# Nanobody changes against Copper resistance protein C

The target is Copper resistance protein C.

Target sequence: MSYIKTAVALSVGLLFSGLAQAHPKLLSSTPAEGAEGAAPAKIELHFSENLMTKFSGAKLLMTEMPGMSAHSPMPMPAKVSGSDDPKTMVISPNAPLAAGTYQVQWRAVSSDTHPITGNVTFKVK

Starting nanobody (both chains are numbered sequentially): QVQLQESGGGLVQPGGSLRLSCAASGSVSKILGVGWYRQPPGKQREWVATIFTTGEIAYADSVKGRFAISRDNAKNTVYLQMNDLKPEDTAVYYCNAVGRRSPSWGQGTQVTVSS

Computed backbone of the complex, before any changes:
């Protein structure tokens, strides 16, 4: 009886620690935030936690081009997928990206089901 | 290279319809798509709708359900069917190729929605 009660208390302590460590953070991306370069064939977002692919996702928006207002973003057709690394989200444009400024608006969900959102901005020359 | 010409604007009452045309000539096989843009009086130019060469279509939220973009490949022409027009749709409308590094804007076609 006393050993079962002690084991339950330890299990509760471990659950609290697990929940605090399960929130996904964006660690890096390719292209990196603020990068300028050639059109990427794919965009990779690298997170701190394994993602639940079914509940995670992203949108790719073109936010600037010469002669157009930055306040009217254009959604770009793209496929969002996982990879062999379960901490990586891949965004694959359906057609090559033209010169302009792009924003990836992402949503990441890990096993603790706490969604985190953010964005990455890059420029194609 | 590619030349784009807008037409079909006019004066229409609220609730009315217009169809805009964007006729393309020159190197049309090298563009990624055609976008429609508009510049309301005293405001910056804004994106309206795009049809990509892949056939994918996107609309700005303000026109979703009222405007329809389409393409006739035989005529190298993209259409913007505008239904249920509102005074806030009043603008000069432009078409342009998606993905040009140095886009040039034509004269556009004026759409005026007023009673």
């Amino acid at each position: 009886m006393s050993y079962i009660k002690t084991a339950v208390a330890l299990s509760v302590g471990l659950l609290f620690s697990g929940l605090a460590q399960a929130h996904p953070k964006l660690l890096s991306s390719t292209p990196a935030e603020g990068a300028e370069g050639a059109a990427p064939a794919k965009i990779e977002l690298h997170f701190s936690e394994n993602l639940m692919t079914k509940f995670s996702g992203a949108k790719l928006l073109m936010t600037e081009m010469p002669g157009m207002s930055a306040h009217s973003p254009m959604p770009m057709p793209a496929k969002v997928s996982g990879s062999d690394d379960p901490k990586t989200m891949v965004i694959s444009p359906n057609a090559p990206l033209a010169a302009g400024t792009y924003q990836v608006q992402w949503r990441a969900v890990s096993s603790d089901t706490h969604p985190i959102t953010g964005n990455v901005t890059f420029k194609v020359k | 290279q590619v030349q784009l010409q807008e037409s079909g604007g006019g004066l229409v009452q609220p609730g009315g319809s217009l169809r805009l045309s964007c006729a393309a000539s020159g190197s049309v096989s090298k563009i990624l798509g055609v976008g429609w843009y508009r510049q309301p009086p005293g405001k910056q130019r804004e994106w309206v709708a795009t049809i990509f060469t892949t056939g994918e279509i996107a609309y700005a939220d303000s026109v979703k359900g009222r405007f329809a973009i389409s393409r006739d490949n035989a005529k190298n022409t993209v259409y913007l069917q505008m239904n249920d027009l509102k005074p806030e749709d009043t603008a000069v409308y432009y078409c342009n190729a998606v993905g040009r590094r140095s886009p040039s804007w034509g004269q556009g076609t004026q759409v005026t929605v007023s009673s």

Nothing here was measured: all structures and binding effects are computational predictions.

## p.Glu56Thr

Is p.Glu56Thr better, worse or the same as the starting design? It is predicted to bind about the same. In the binder's CDR2, Glu56 lies against target Pro77 and hydrogen-bonds to target Asn94. The shorter threonine holds neither contact, but binder Trp105 gains one with target Met65, which may compensate. The starting design remains the running best.

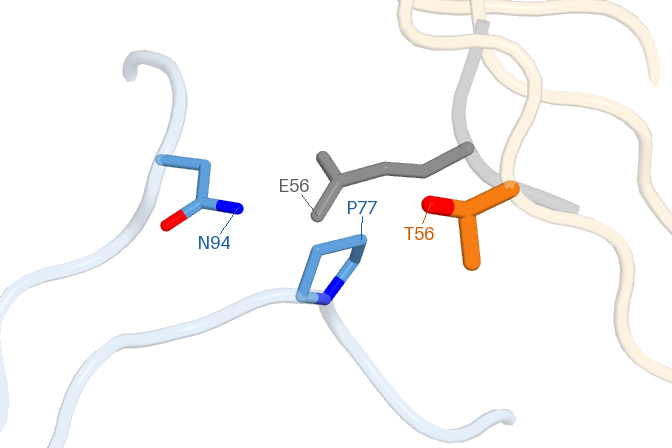
The p.Glu56Thr site near target Pro77 and Asn94, with the old side chain gray, the new one orange and target residues blue. Only one of the repeated predictions is pictured each time, with dashes for its possible hydrogen bonds; the text counts only contacts that most of the models share.

## p.Leu32Ile + p.Phe52Val

Is p.Leu32Ile + p.Phe52Val favourable for binding? It is predicted to be strongly unfavourable. Binder Leu32, in CDR1, grazes target Pro96 and Ala98, while Phe52, in CDR2, rests on target Met76 and Pro77. The variant has no reliable pose, and either change could be responsible.

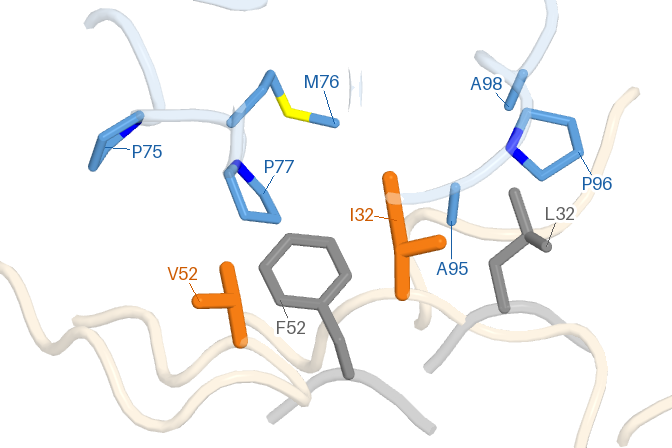
The p.Leu32Ile + p.Phe52Val sites with target Met76, Pro77, Pro96 and Ala98.

## p.Phe52Val

What does p.Phe52Val alone do to binding strength? Predicted strength falls sharply, again without a dependable pose. An aromatic ring offers a broad face to methionine and proline, which the small, branched valine probably cannot reproduce.

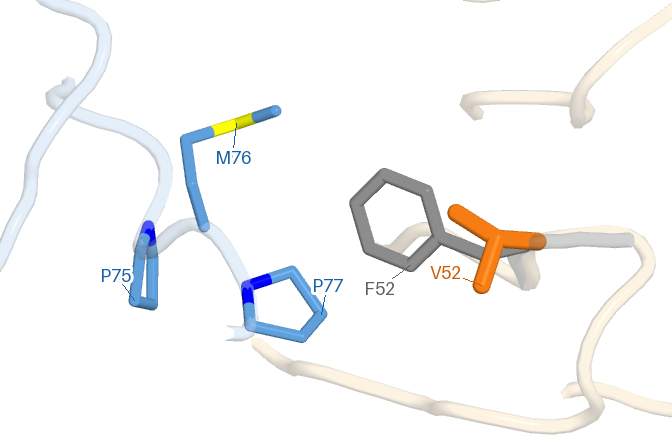
The p.Phe52Val variant laid onto the earlier pose, beside target Met76 and Pro77.

## p.Leu32Tyr + p.Phe52Met

How does p.Leu32Tyr + p.Phe52Met compare with the running best? Its predicted binding is far worse. A ring arrives in CDR1 as the ring against target Met76 and Pro77 leaves CDR2. No convincing complex emerges, so the two effects cannot be separated.

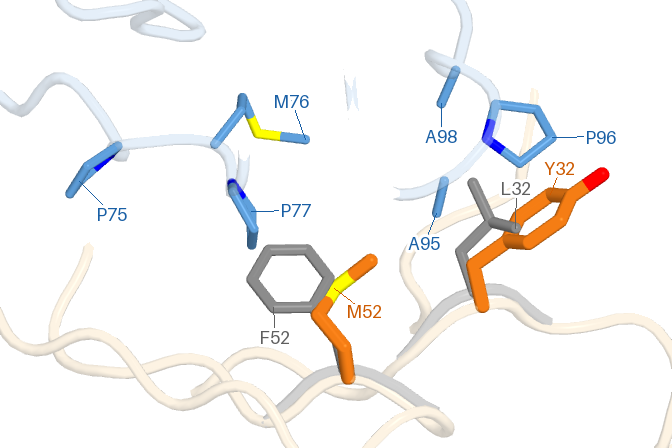
The p.Leu32Tyr + p.Phe52Met variant laid onto the earlier pose, near target Met76, Pro77 and Pro96.

## p.Glu56Arg

Would you call p.Glu56Arg favourable or unfavourable? The prediction is unfavourable, with an uncertain pose. A long, positive side chain replaces the acid that bonds to target Asn94. Threonine gives up that bond at no apparent cost, so arginine's length or charge is the likelier problem.

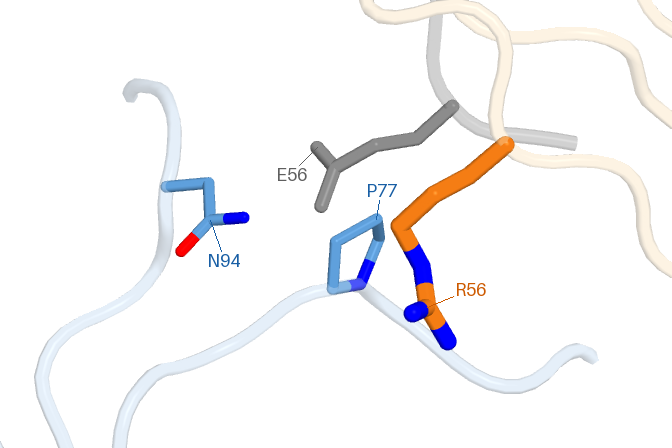
The p.Glu56Arg site with target Pro77 and Asn94.

## p.Gly33Ala

What impact does p.Gly33Ala have? Predicted binding strength rises greatly. Neither glycine nor alanine at this CDR1 position keeps a steady hold on the target, although binder Val98 now meets target Met65. Alanine restricts backbone freedom and may steady the binding loops, but that is an inference. This candidate becomes the running best.

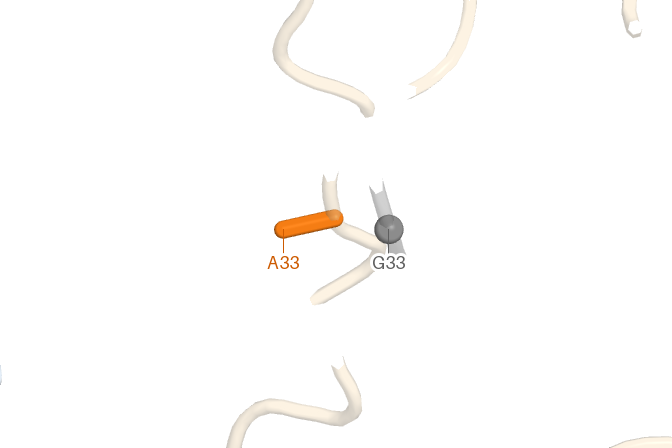
The p.Gly33Ala site, with no target residue close enough to draw.

## p.Leu32Phe + p.Phe52Gly

With Ala33 in place, is p.Leu32Phe + p.Phe52Gly better, worse or the same? It is predicted to be far worse, and its placement is unresolved. Glycine leaves no side chain to cover target Met76 and Pro77, and a ring at binder position 32 does not rescue the pair.

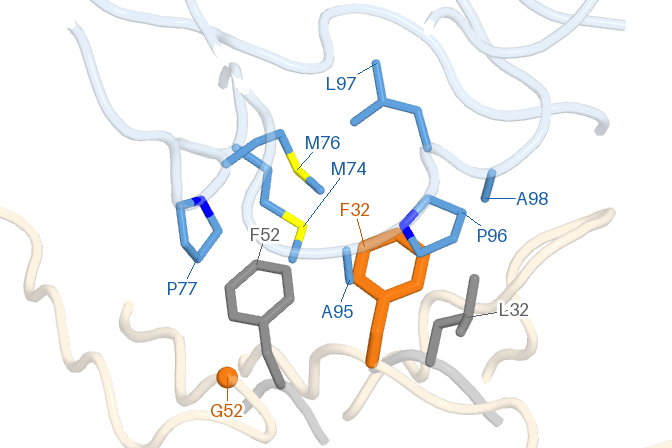
The p.Leu32Phe + p.Phe52Gly sites with target Met76, Pro77, Pro96 and Ala98.

## p.Phe52Leu + p.Gly99Ile

Does p.Phe52Leu + p.Gly99Ile favour binding? The prediction is strongly against it, with no trustworthy pose. Leucine keeps binder position 52 hydrophobic but loses its flat face. Isoleucine adds bulk in CDR3, where Gly99 only brushes target Ala98 and Ala99. Either might contribute.

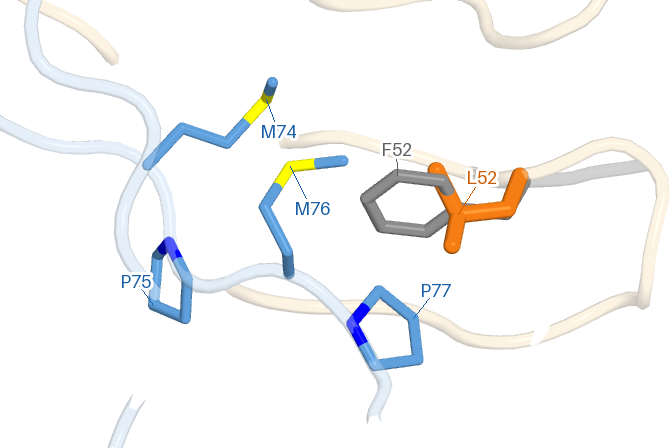
The p.Phe52Leu change laid onto the earlier pose, near target Met76 and Pro77.

## p.Phe52Leu + p.Pro103Glu

How does binding strength respond to p.Phe52Leu + p.Pro103Glu? It is expected to drop steeply, and the pose is unsettled. Binder Pro103, in CDR3, sits against target Met65 and Pro66. Glutamate brings a charge to that nonpolar patch, but the loss of Phe52 obscures its effect.

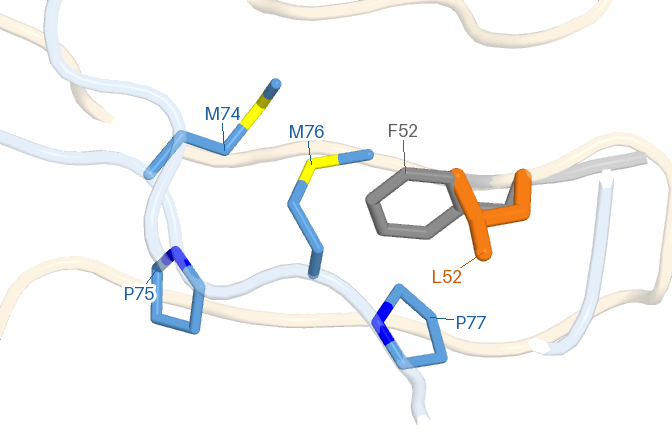
The p.Phe52Leu change on the earlier pose, beside target Met74, Met76 and Pro77.

## p.Leu32Val + p.Thr50Lys

Where does p.Leu32Val + p.Thr50Lys stand against the running best? Its predicted binding is far worse. Binder Val32 only skims target Pro96, while Lys50, in CDR2, touches target Met74 as threonine did. Binder Tyr37 and Trp47 gain hydrogen bonds to target His71 and Ser72, respectively, and binder Val98 leaves target Met65. A charge beside methionine may cost more than the new bonds repay, though neither change is isolated.

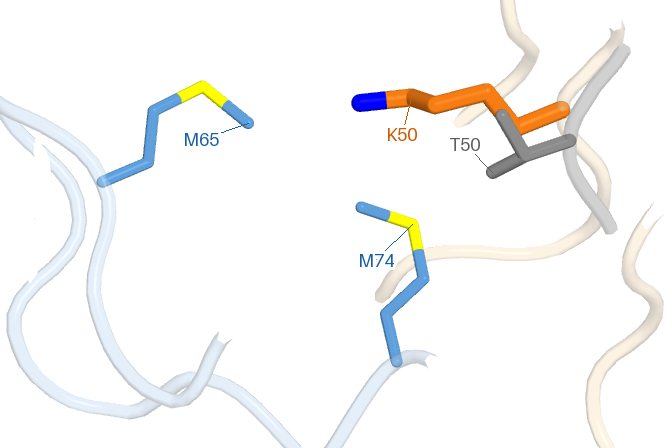
The p.Thr50Lys change with target Met65 and Met74.

## p.Thr50Arg + p.Arg100Leu

Is p.Thr50Arg + p.Arg100Leu favourable or unfavourable? It is computed to be very unfavourable, with no credible docking. Binder Arg100, in CDR3, has only slight contact with target Ala99. Position 50 again brings a long cation toward target Met74, a plausible but unproven shared cause.

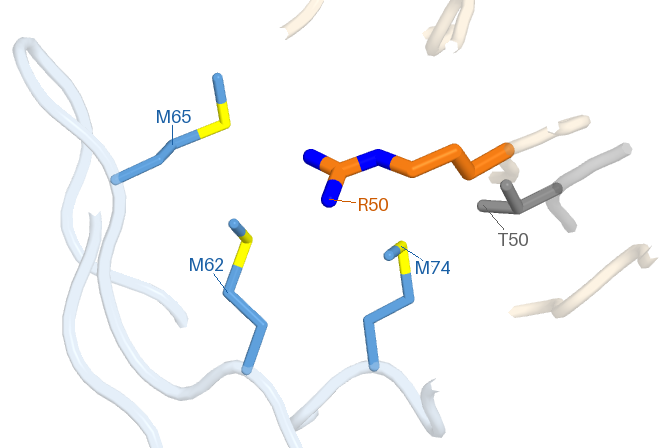
The p.Thr50Arg change with target Met62, Met65 and Met74.

## p.Phe52Tyr + p.Glu56Arg

What happens to binding with p.Phe52Tyr + p.Glu56Arg? Predicted strength decreases greatly, and no clear pose remains. Tyrosine keeps the ring that faces target Met76 and Pro77, adding a hydroxyl. Arg56 is unfavourable by itself in the starting design, so this pair says little about tyrosine alone.

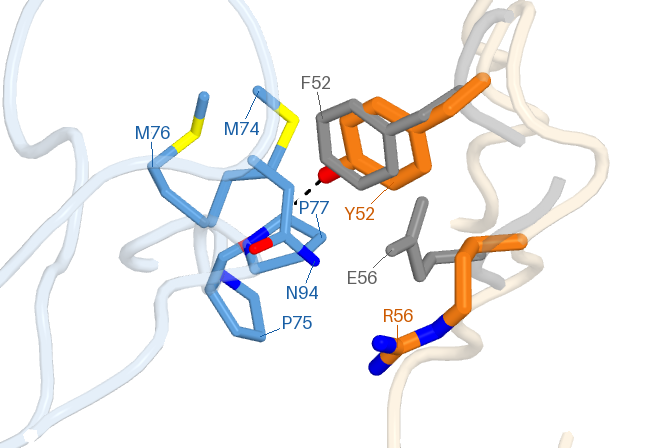
The p.Phe52Tyr + p.Glu56Arg sites with target Met76, Pro77 and Asn94.

## p.Phe52Leu + p.Pro103Phe

Is p.Phe52Leu + p.Pro103Phe better, worse or the same? It is far worse in the prediction, which cannot place it reliably. Phenylalanine could in principle suit target Met65 and Pro66, but it does not offset losing the ring at binder position 52.

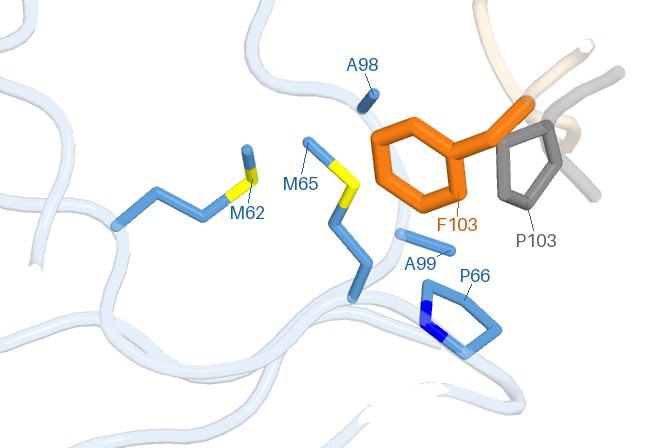
The p.Pro103Phe change near target Met65 and Pro66.

## p.Leu32Met + p.Glu56Leu

Does p.Leu32Met + p.Glu56Leu help or hinder? It is predicted to hinder binding severely. Binder Met32 settles against target Pro96, and Leu56 touches target Pro77 and Asn94 but cannot hydrogen-bond through its side chain. Since Thr56 also lacks that bond and looks neutral, these contacts do not explain so large a loss.

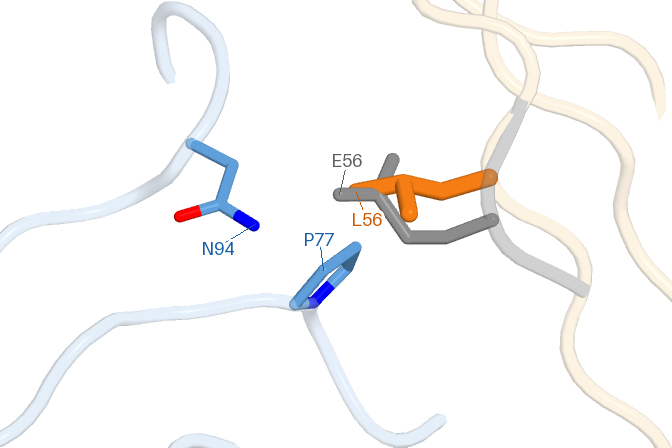
The p.Glu56Leu change with target Pro77 and Asn94.

## p.Phe52Met

What is the impact of p.Phe52Met by itself? Modelled binding weakens greatly, leaving the pose in doubt. Methionine is sizeable and hydrophobic but flexible, which suggests that target Met76 and Pro77 need a rigid, flat partner.

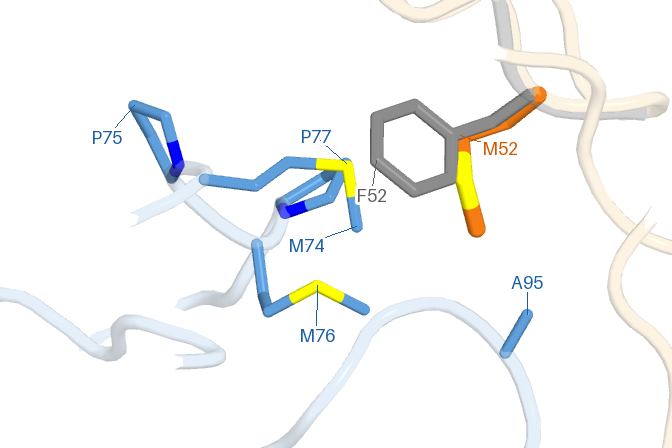
The p.Phe52Met variant laid onto the earlier pose, by target Met76 and Pro77.

## p.Glu56Phe + p.Gly99Ile

How does p.Glu56Phe + p.Gly99Ile compare with the running best? Predicted binding is about the same. Binder Phe56 keeps target Pro77 but loses the bond to Asn94, and Ile99 just reaches target Ala98. Binder Arg100 gains a backbone-to-backbone hydrogen bond with target Ala99, while binder Val98 leaves target Met65. Gains and losses may cancel, and neither change is kept.

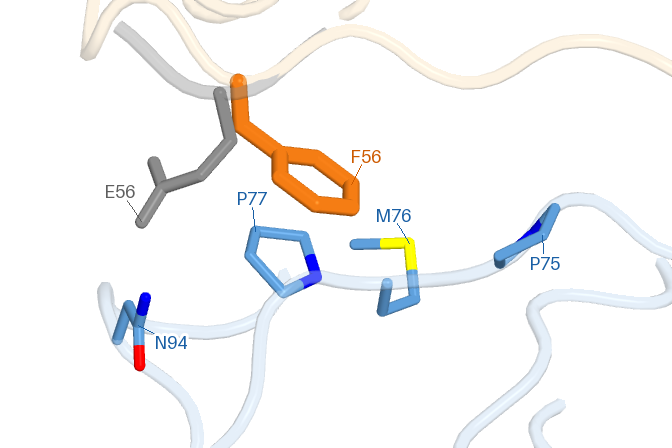
The p.Glu56Phe change near target Pro77 and Asn94.

## p.Val34Thr + p.Glu56Asp

Is p.Val34Thr + p.Glu56Asp favourable or unfavourable? It is predicted to be favourable. Binder position 34, in CDR1, has no lasting target contact before or after. Asp56 keeps both target Pro77 and the hydrogen bond to Asn94, perhaps with less flexibility to surrender than glutamate. Again binder Arg100 bonds to the backbone of target Ala99, and binder Val98 releases target Met65. Neither change can take sole credit, and both join the running best.

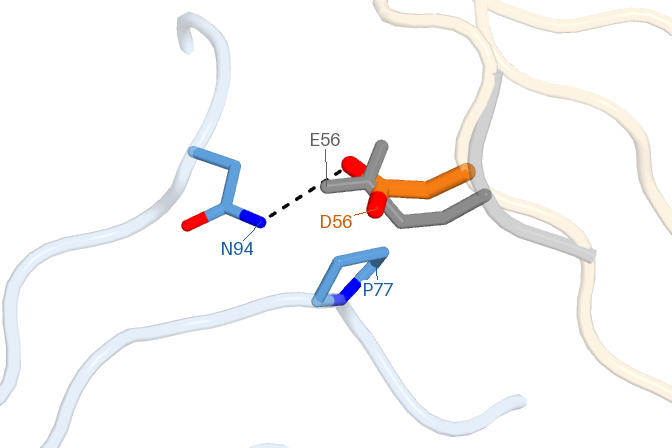
The p.Glu56Asp change with target Pro77 and Asn94.

## p.Phe52Leu

On this background, what does p.Phe52Leu do? Predicted strength drops sharply, with no secure pose. Leucine apparently cannot replace the ring against target Met76 and Pro77, which could be enough to explain the earlier pairs containing it.

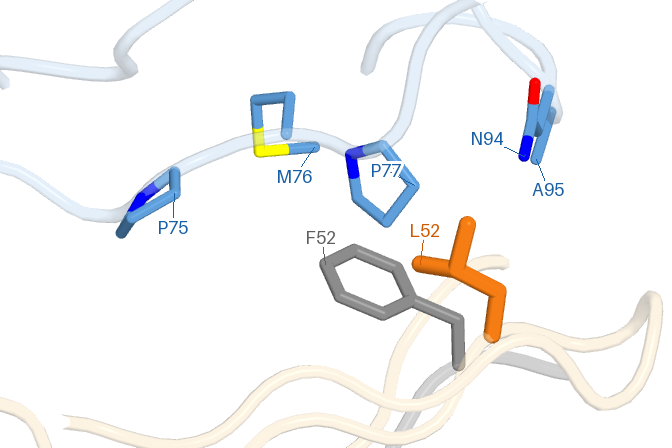
The p.Phe52Leu site near target Pro75, Met76 and Pro77.

## p.Ala58Val + p.Pro103Gln

Is p.Ala58Val + p.Pro103Gln better, worse or the same as the running best? It is predicted to bind better. In CDR2, binder Ala58 hardly reaches target Pro75, whereas the larger valine nestles against Met74, Pro75 and Pro77. Binder Gln103 trades proline's packing on target Met65 and Pro66 for a hydrogen bond to the Pro66 backbone. Binder Leu32 also closes onto target Pro96, while binder Trp47 loses a hydrogen bond to target Ser72. Fuller nonpolar packing and the new bond may both help, and the pair is kept.

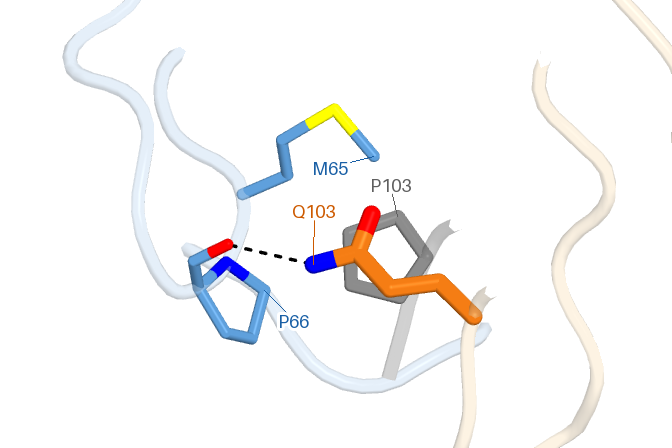
The p.Pro103Gln change with target Met65 and Pro66.

## What the target wants

The overall best design carries p.Gly33Ala + p.Val34Thr + p.Glu56Asp + p.Ala58Val + p.Pro103Gln. It is predicted to bind far better than the start, with a confidently modelled interface.

Final sequence: QVQLQESGGGLVQPGGSLRLSCAASGSVSKILATGWYRQPPGKQREWVATIFTTGDIVYADSVKGRFAISRDNAKNTVYLQMNDLKPEDTAVYYCNAVGRRSQSWGQGTQVTVSS

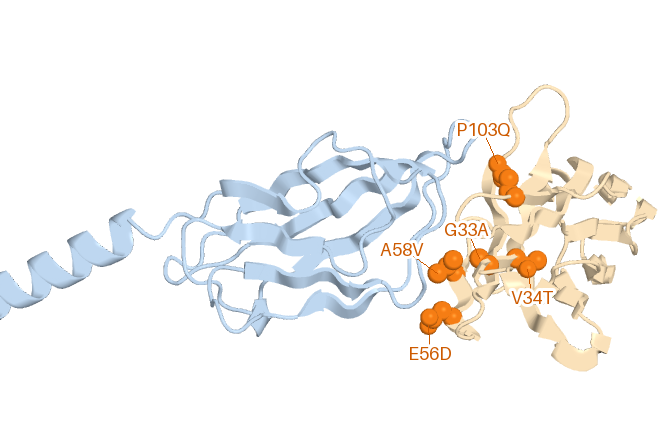
The whole final complex, with the target pale blue, the binder pale orange and the changed side chains as orange spheres.

The predictions favour nonpolar surfaces against the target's loops, which are rich in methionine and proline. Binder Phe52 is central, covering target Met76 and Pro77, while binder Trp47, Thr50 and Val58 all meet target Met74. Binder framework residues Tyr37, Arg45 and Trp105 surround target Met68, and binder Leu32 rests on target Pro96.

Around this packing, the favoured design hydrogen-bonds through Asp56 to target Asn94, Gln103 to the backbone of target Pro66, and the Arg100 backbone to target Ala99. Asp56, Thr34, Val58 and Gln103 are supported only as members of pairs. Alanine at binder position 33 gives the clearest single predicted gain, despite having no steady target contact.

The predictions argue against replacing binder Phe52 with valine, leucine or methionine, and against arginine at position 56. Less certainly, they also discourage long, positive side chains at position 50, which is better left small and uncharged.